Tuning a nanobody against CyaY

The target is CyaY, an iron-sulfur cluster assembly protein from Moritella. The site is a face of its beta sheet and the adjoining loops, where exposed hydrophobic side chains lie among polar and charged ones.

Target sequence: MTDSEFHQQVDELLISFEEIIDDSDVELDYENSNSILTLYCRDGSQIILNKQTPLHQIWVATKTNGHHFELIHDVWVDNRTQQVLSAVLTDAVKNQGGENVSF

Starting nanobody: EVQLVESGGGLVQPGGSLRLSCAASGRTSSTYMKGWYRQAPGKGRELVAGIFVVDDDTGYADSVKGRFTISRDNAKNTLYLQMNSLRPEDTAVYYCAFLTTSEDRDVRGNKVYWGQGTLVTVSS

Backbone model:
Amino acid sequence: MTDSEFHQQVDELLISFEEIIDDSDVELDYENSNSILTLYCRDGSQIILNKQTPLHQIWVATKTNGHHFELIHDVWVDNRTQQVLSAVLTDAVKNQGGENVSF
Amino acid sequence: EVQLVESGGGLVQPGGSLRLSCAASGRTSSTYMKGWYRQAPGKGRELVAGIFVVDDDTGYADSVKGRFTISRDNAKNTLYLQMNSLRPEDTAVYYCAFLTTSEDRDVRGNKVYWGQGTLVTVSS
């Protein structure tokens, strides 16, 4: 995967997360700026998704953990914990504000 | 509000080692990640190593894995990069960065604080 392909694929993924939030009735605000998607959770904490193009990874900071996701067989997986990005994000939003959003 | 000062750069032969330091001052409590970036001539600034503040989880660019180690000393408010087995392609200006969150929900936007950079030259 080239850097350009990575950039495009991750940008599309982040937009899909934004659309999921927009289509929901949950209290979850977000901002996408300079390849960083920030979710503003109900408890006042944040979840930060940072695109790391040179590494071909998505770096995510939750209230409790840092994660490095890489694309393995079309699924974004944390290479240390084997957790899936969509599940980590879904769980973090619930834990940091009680909102139920399936990513 | 955050000031970062890098030190430890210099000229070193291939196979040598350097330890970079980044002394931070000011209000650092909103920092969620700290990192070392580098910029080689004619290229963009790229992440070399990062560390998450919440759990000290670390990540590295493939080109430096096994050779570089990021660490921090919270008592001294200092970030380190130990660089071993240096190669000519590691030649670059190295920048320390603190990535911060907004502590006020009414104020949006995360901010990146950068140091001035320290030059590392690896040459025989």

All structures and outcomes here are computer predictions, with nothing measured in a lab. Residues are numbered sequentially along each chain, not by an antibody scheme. Each variant makes swaps in the reference, the best binder so far, whose binding loops are CDR1, CDR2 and CDR3.

What happens with D55N, D57F and R105L? In CDR2, D55 hydrogen-bonds to target G66, and D57 bonds to target H68 and R80; in CDR3, R105 touches target G44. Predicted binding is much weaker, with no reliable pose. Losing the salt bridge to R80 may contribute.

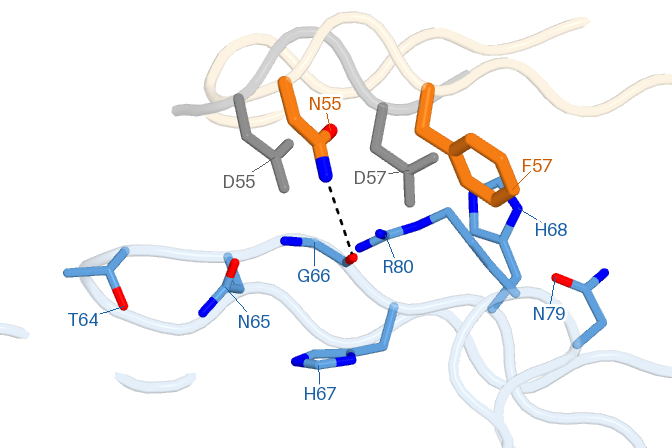
D57F and D55N near target G66, H68 and R80, with old side chains gray, new ones orange and target residues blue. Only one of the repeated predictions is pictured each time, with dashes for its possible hydrogen bonds; the text goes by what most predictions agree on, which may be fewer bonds.

What about D55R alone, reversing the charge beside target N65 and G66? Predicted binding weakens. Arginine hydrogen-bonds to N65, but the binder's bonds to target G66 and H68 disappear, suggesting that the short aspartate seats CDR2 better.

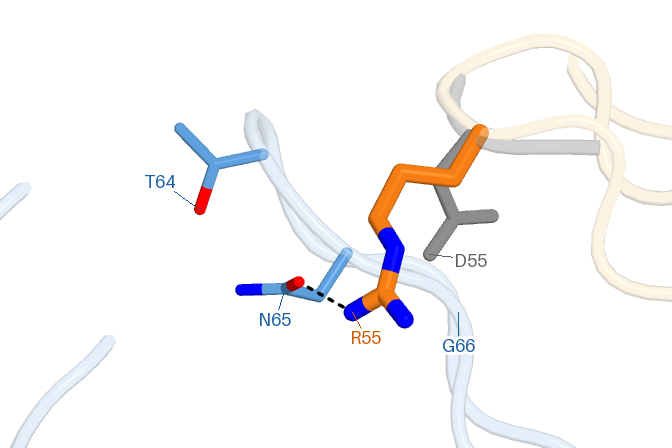
D55R beside target T64, N65 and G66.

How does F52L fare, replacing a CDR2 ring that rests on target W59, V60, A61, G66 and H68? Predicted binding is about unchanged, so the reference stays. Leucine touches only W59 and G66, which may be the contacts that matter.

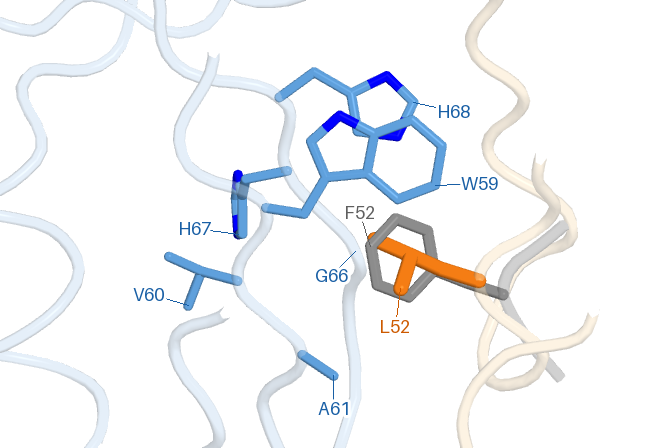
F52L among target W59, G66 and H68.

What if CDR3 takes R105Y, G109R and N110T? The old residues touch target G44, bond to target E31 and bond to target T38, respectively. Weaker binding is predicted. Tyrosine grazes target D29, arginine keeps the backbone bond to E31, and threonine meets target I36 without bonding to T38, one possible cost.

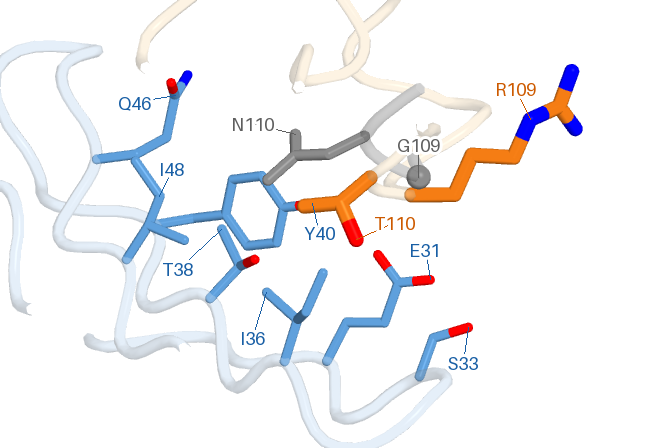
N110T and G109R near target E31, I36 and T38.

What follows from M33F in CDR1, G50E in CDR2 and N110Y? Binder M33 leans on target W59, G50 grazes it, and N110 bonds to target T38. Predicted binding becomes far weaker, and no dependable pose emerges. Three larger side chains may crowd the interface.

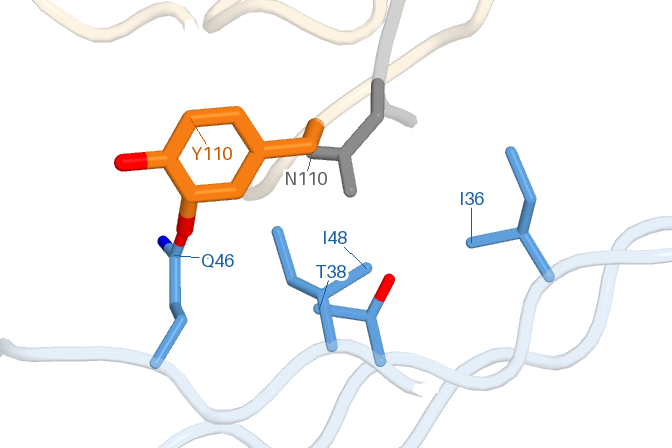
N110Y near target I36, T38 and I48.

How about Y32L, T101I and R105K? Y32 in CDR1 touches target I48, T101 in CDR3 touches target Q46 and I48, and R105 meets target G44. The prediction is weaker binding. Leucine retains I48, isoleucine retains only Q46, and lysine finds no steady partner, so thinner coverage of the sheet may be responsible.

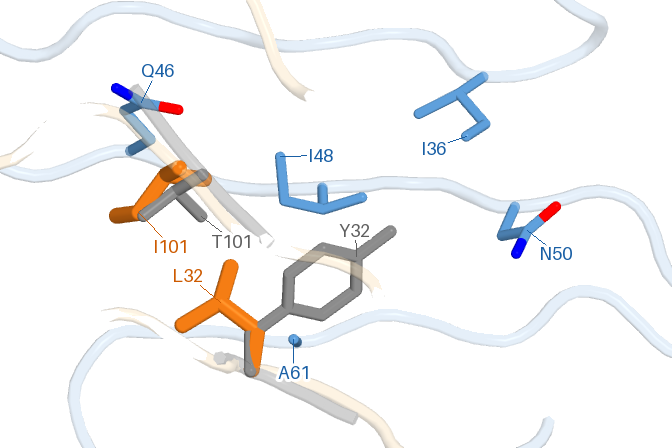
Y32L and T101I near target Q46 and I48.

What do Y32F, G50V and G109K do together? The tyrosine touches target I48, G50 grazes target W59, and G109 bonds through its backbone to target E31. Predicted binding is much weaker. Phenylalanine adds target I36 and N50, valine rests on W59, and the E31 bond survives. Other contacts come and go without clearly explaining the drop.

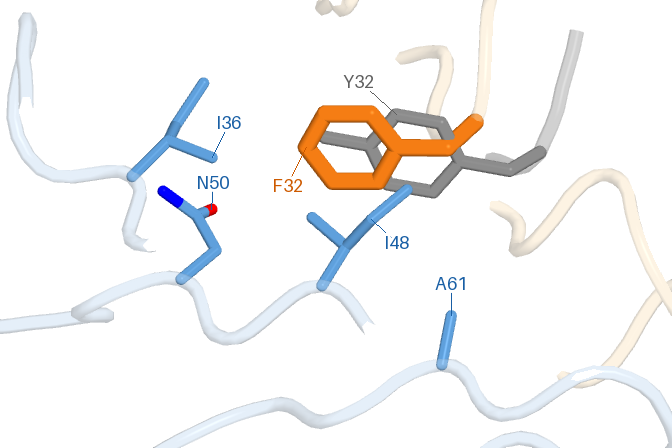
Y32F near target I36, I48 and N50.

And Y32F alone, removing just the hydroxyl from the ring on target I48? Predicted binding is stronger, and this variant becomes the reference. The ring now contacts target I36, I48 and N50, probably because a fully nonpolar ring settles better against the two isoleucines. This points to G50V, G109K or both as the previous variant's problem.

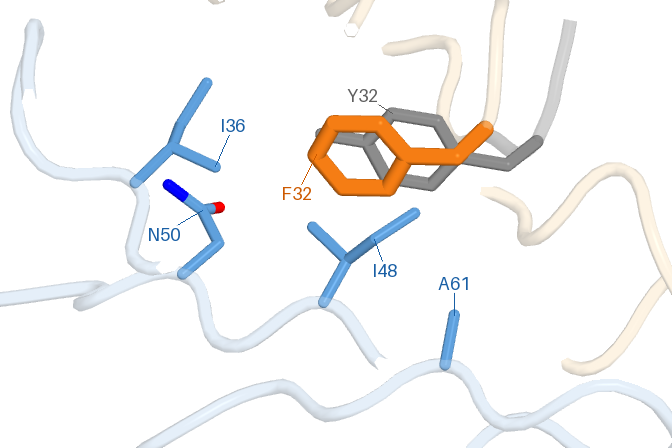
Y32F with target I36, I48, N50 and A61.

What does F52L do in this reference, where the ring spans target W59 to A61 and G66 to H68? This time stronger binding is predicted, and the swap is carried forward. Leucine again touches only W59 and G66. The contacts do not explain the gain, but a swap's effect can evidently depend on the rest of the binder.

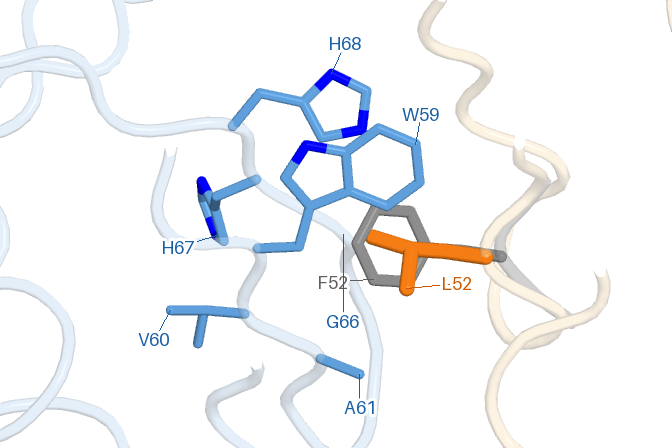
F52L with target W59, A61, G66 and H68.

Where do L99V, R105L and R108K in CDR3 lead? L99 touches target I36, R105 now forms a salt bridge with target E27, and both arginines lie against target Y40 and bond to the target's backbone. Predicted binding is far weaker. Valine scarcely reaches I36, leucine has no stable contact, and lysine pairs with target D29. Losing the arginines' hydrogen bonds may matter.

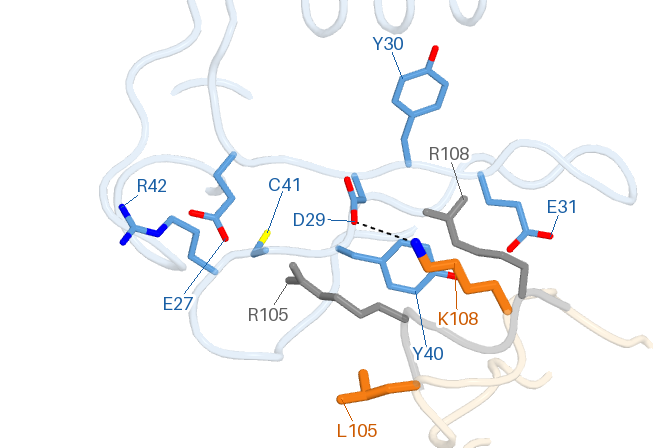
R108K and R105L near target E27, D29 and Y40.

What comes of L52P, where leucine touches target W59 and G66? Predicted binding weakens sharply, leaving no trustworthy pose. Proline lacks a backbone NH and restricts the chain, so it may distort CDR2.

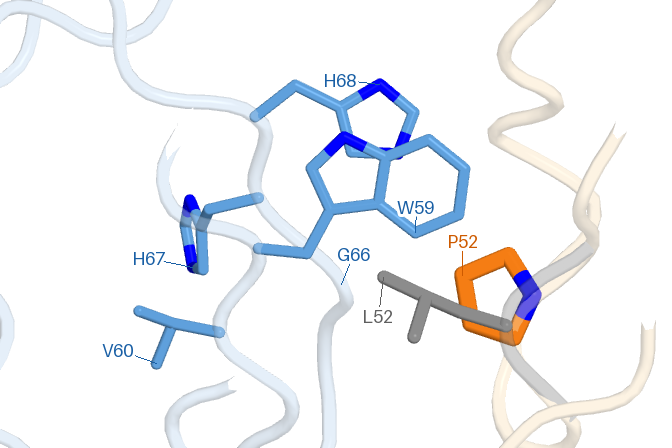
L52P near target W59 and G66.

How do L52V, S102Y and N110G fare? L52 touches target W59 and G66, the backbone of S102 in CDR3 bonds to target Q46, and N110 now bonds to target E31, S33, N34, I36 and T38. Much weaker binding is predicted. Valine keeps both contacts, tyrosine's backbone bonds to target Y40 instead, and glycine retains only backbone bonds to S33 and N34. The missing asparagine side chain is a plausible cause.

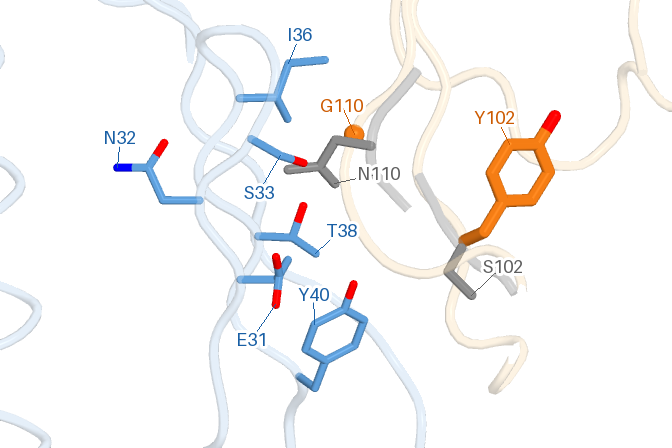
N110G and S102Y near target S33, T38 and Y40.

What if CDR2 takes G50F, L52R and G59A? Both glycines graze target W59, while the leucine rests against it. Predicted binding is much weaker and the pose is uncertain. Added bulk and charge around the tryptophan may be responsible.

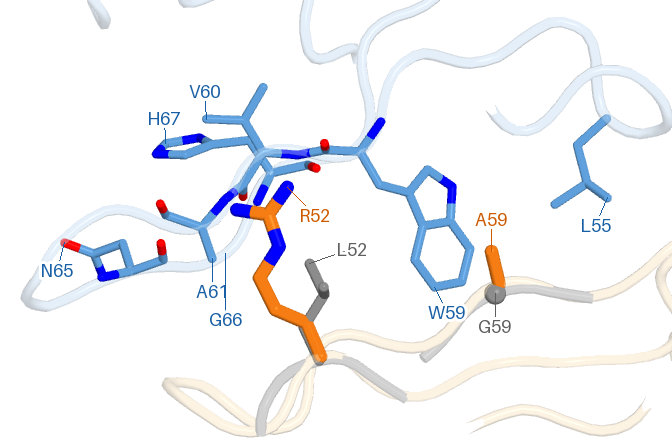
L52R and G59A, laid onto the earlier design's pose, near target W59 and G66.

What about G59N alone, where glycine only brushes target W59 and H68? Binding is predicted to be weaker, although asparagine contacts both and hydrogen-bonds to target Q57. The contacts do not explain this; glycine's small size or flexibility may suit the spot.

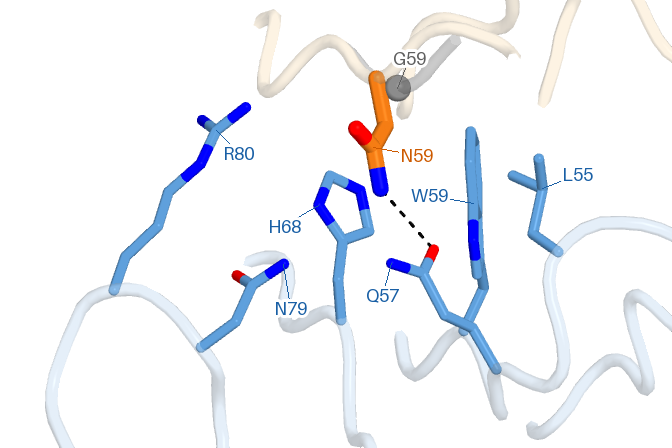
G59N near target Q57, W59 and H68.

How does R105F compare, when the arginine pairs with target E27, lies on target Y40 and bonds to the backbone of target C41? Predicted binding comes out weaker. The ring touches target D29 and Y40 but makes neither polar link, suggesting that this acidic edge prefers a positive hydrogen-bond donor.

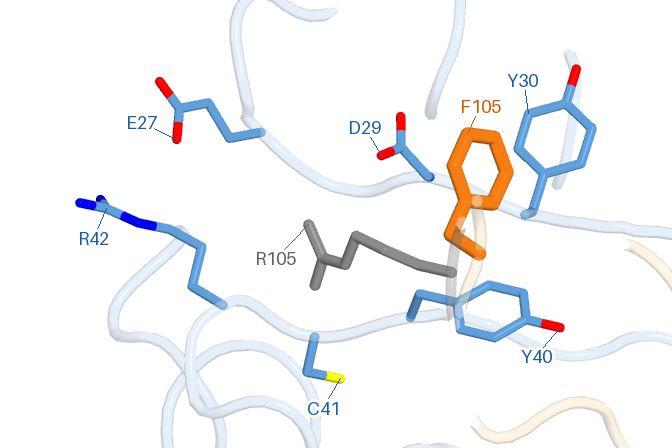
R105F near target E27, D29, Y40 and C41.

What results from D55E, R105L and R108S? D55 bonds to target G66, while both arginines engage target Y40 and nearby backbone. Predicted binding is far weaker, with no reliable placement. Disturbing polar anchors in two loops at once is a likely reason.

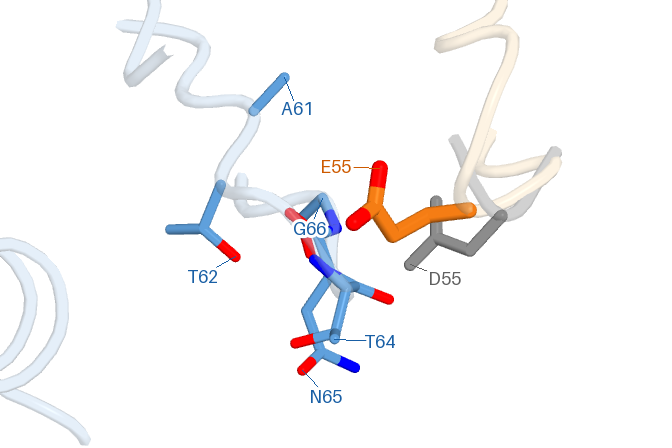
D55E, laid onto the earlier design's pose, near target N65 and G66.

What does N110M do, replacing the amide that bonds to target S33, I36 and T38? It makes predicted binding much weaker. Methionine only touches I36, and binder F32 and L99 lose their contacts with that residue. The asparagine's hydrogen bonds probably hold the neighboring hydrophobic contacts in place too.

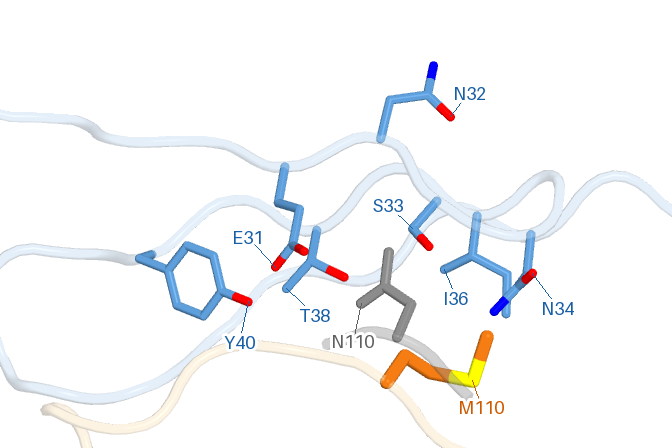
N110M near target S33, I36 and T38.

And G59M, putting a nonpolar chain where glycine skims target W59 and H68? Predicted binding weakens. Methionine contacts both, while framework L47 of the binder loses target Q52. Since polar and nonpolar replacements both cost something, space or backbone freedom may be the constraint.

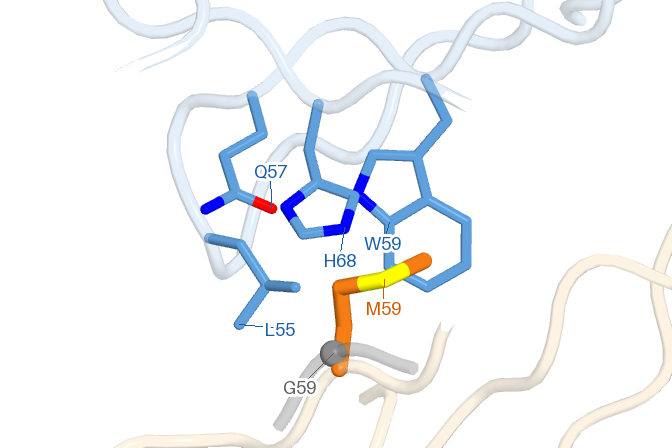
G59M near target W59 and H68.

What happens with S30G, G109S and K111T? S30 in CDR1 has no steady contact; in CDR3, G109's backbone bonds to target E31, and K111 grazes target N34 and I36. Stronger binding is predicted, and all three are kept. The new residues touch the target lightly at most, but binder S102 gains a backbone bond to target Y40, and binder R108 meets target D29. CDR3 may settle differently, though no single swap can be credited.

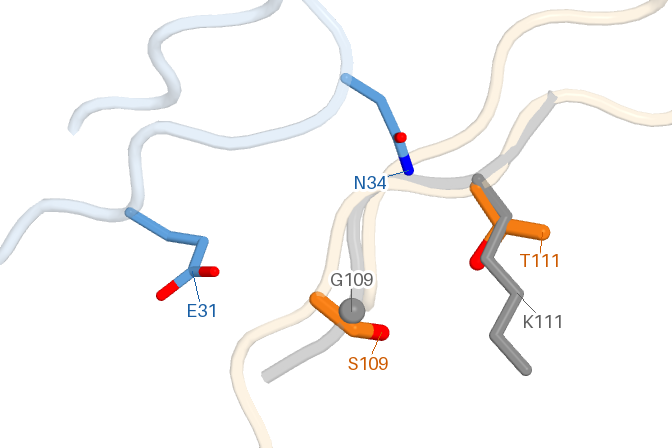
G109S and K111T near target E31 and N34.

The best design overall carries S30G, Y32F, F52L, G109S and K111T. Its modelled interface is confident, and its predicted binding is much stronger than the starting nanobody's.

Final sequence: EVQLVESGGGLVQPGGSLRLSCAASGRTSGTFMKGWYRQAPGKGRELVAGILVVDDDTGYADSVKGRFTISRDNAKNTLYLQMNSLRPEDTAVYYCAFLTTSEDRDVRSNTVYWGQGTLVTVSS

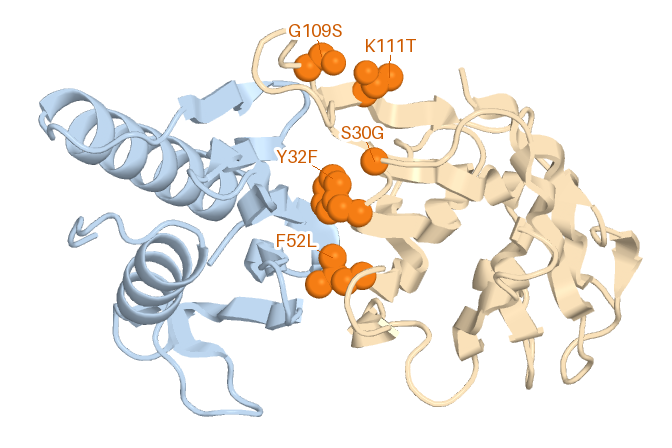
The final complex, with the target pale blue, the binder pale orange and side chains that differ from the start as orange spheres.

The predictions favor a binder that covers two hydrophobic patches: phenylalanine at 32 against target I36 and I48, supported by binder L99 and T101, and leucine at 52 against target W59, alongside binder M33. Around these they favor specific polar partners: asparagine at 110 bonding along target E31 to T38, arginine at 105 by the acidic edge, and aspartate at 55 for the backbone of target G66. Binder R108 and D57 add polar links, though neither was tested alone.

They disfavor proline at binder position 52, asparagine or methionine in place of glycine at 59, and probably bulk at 50, which changed only alongside other swaps. Above all, they argue against trading a hydrogen-bond network for a hydrophobic contact, or assuming that more contacts make a better design.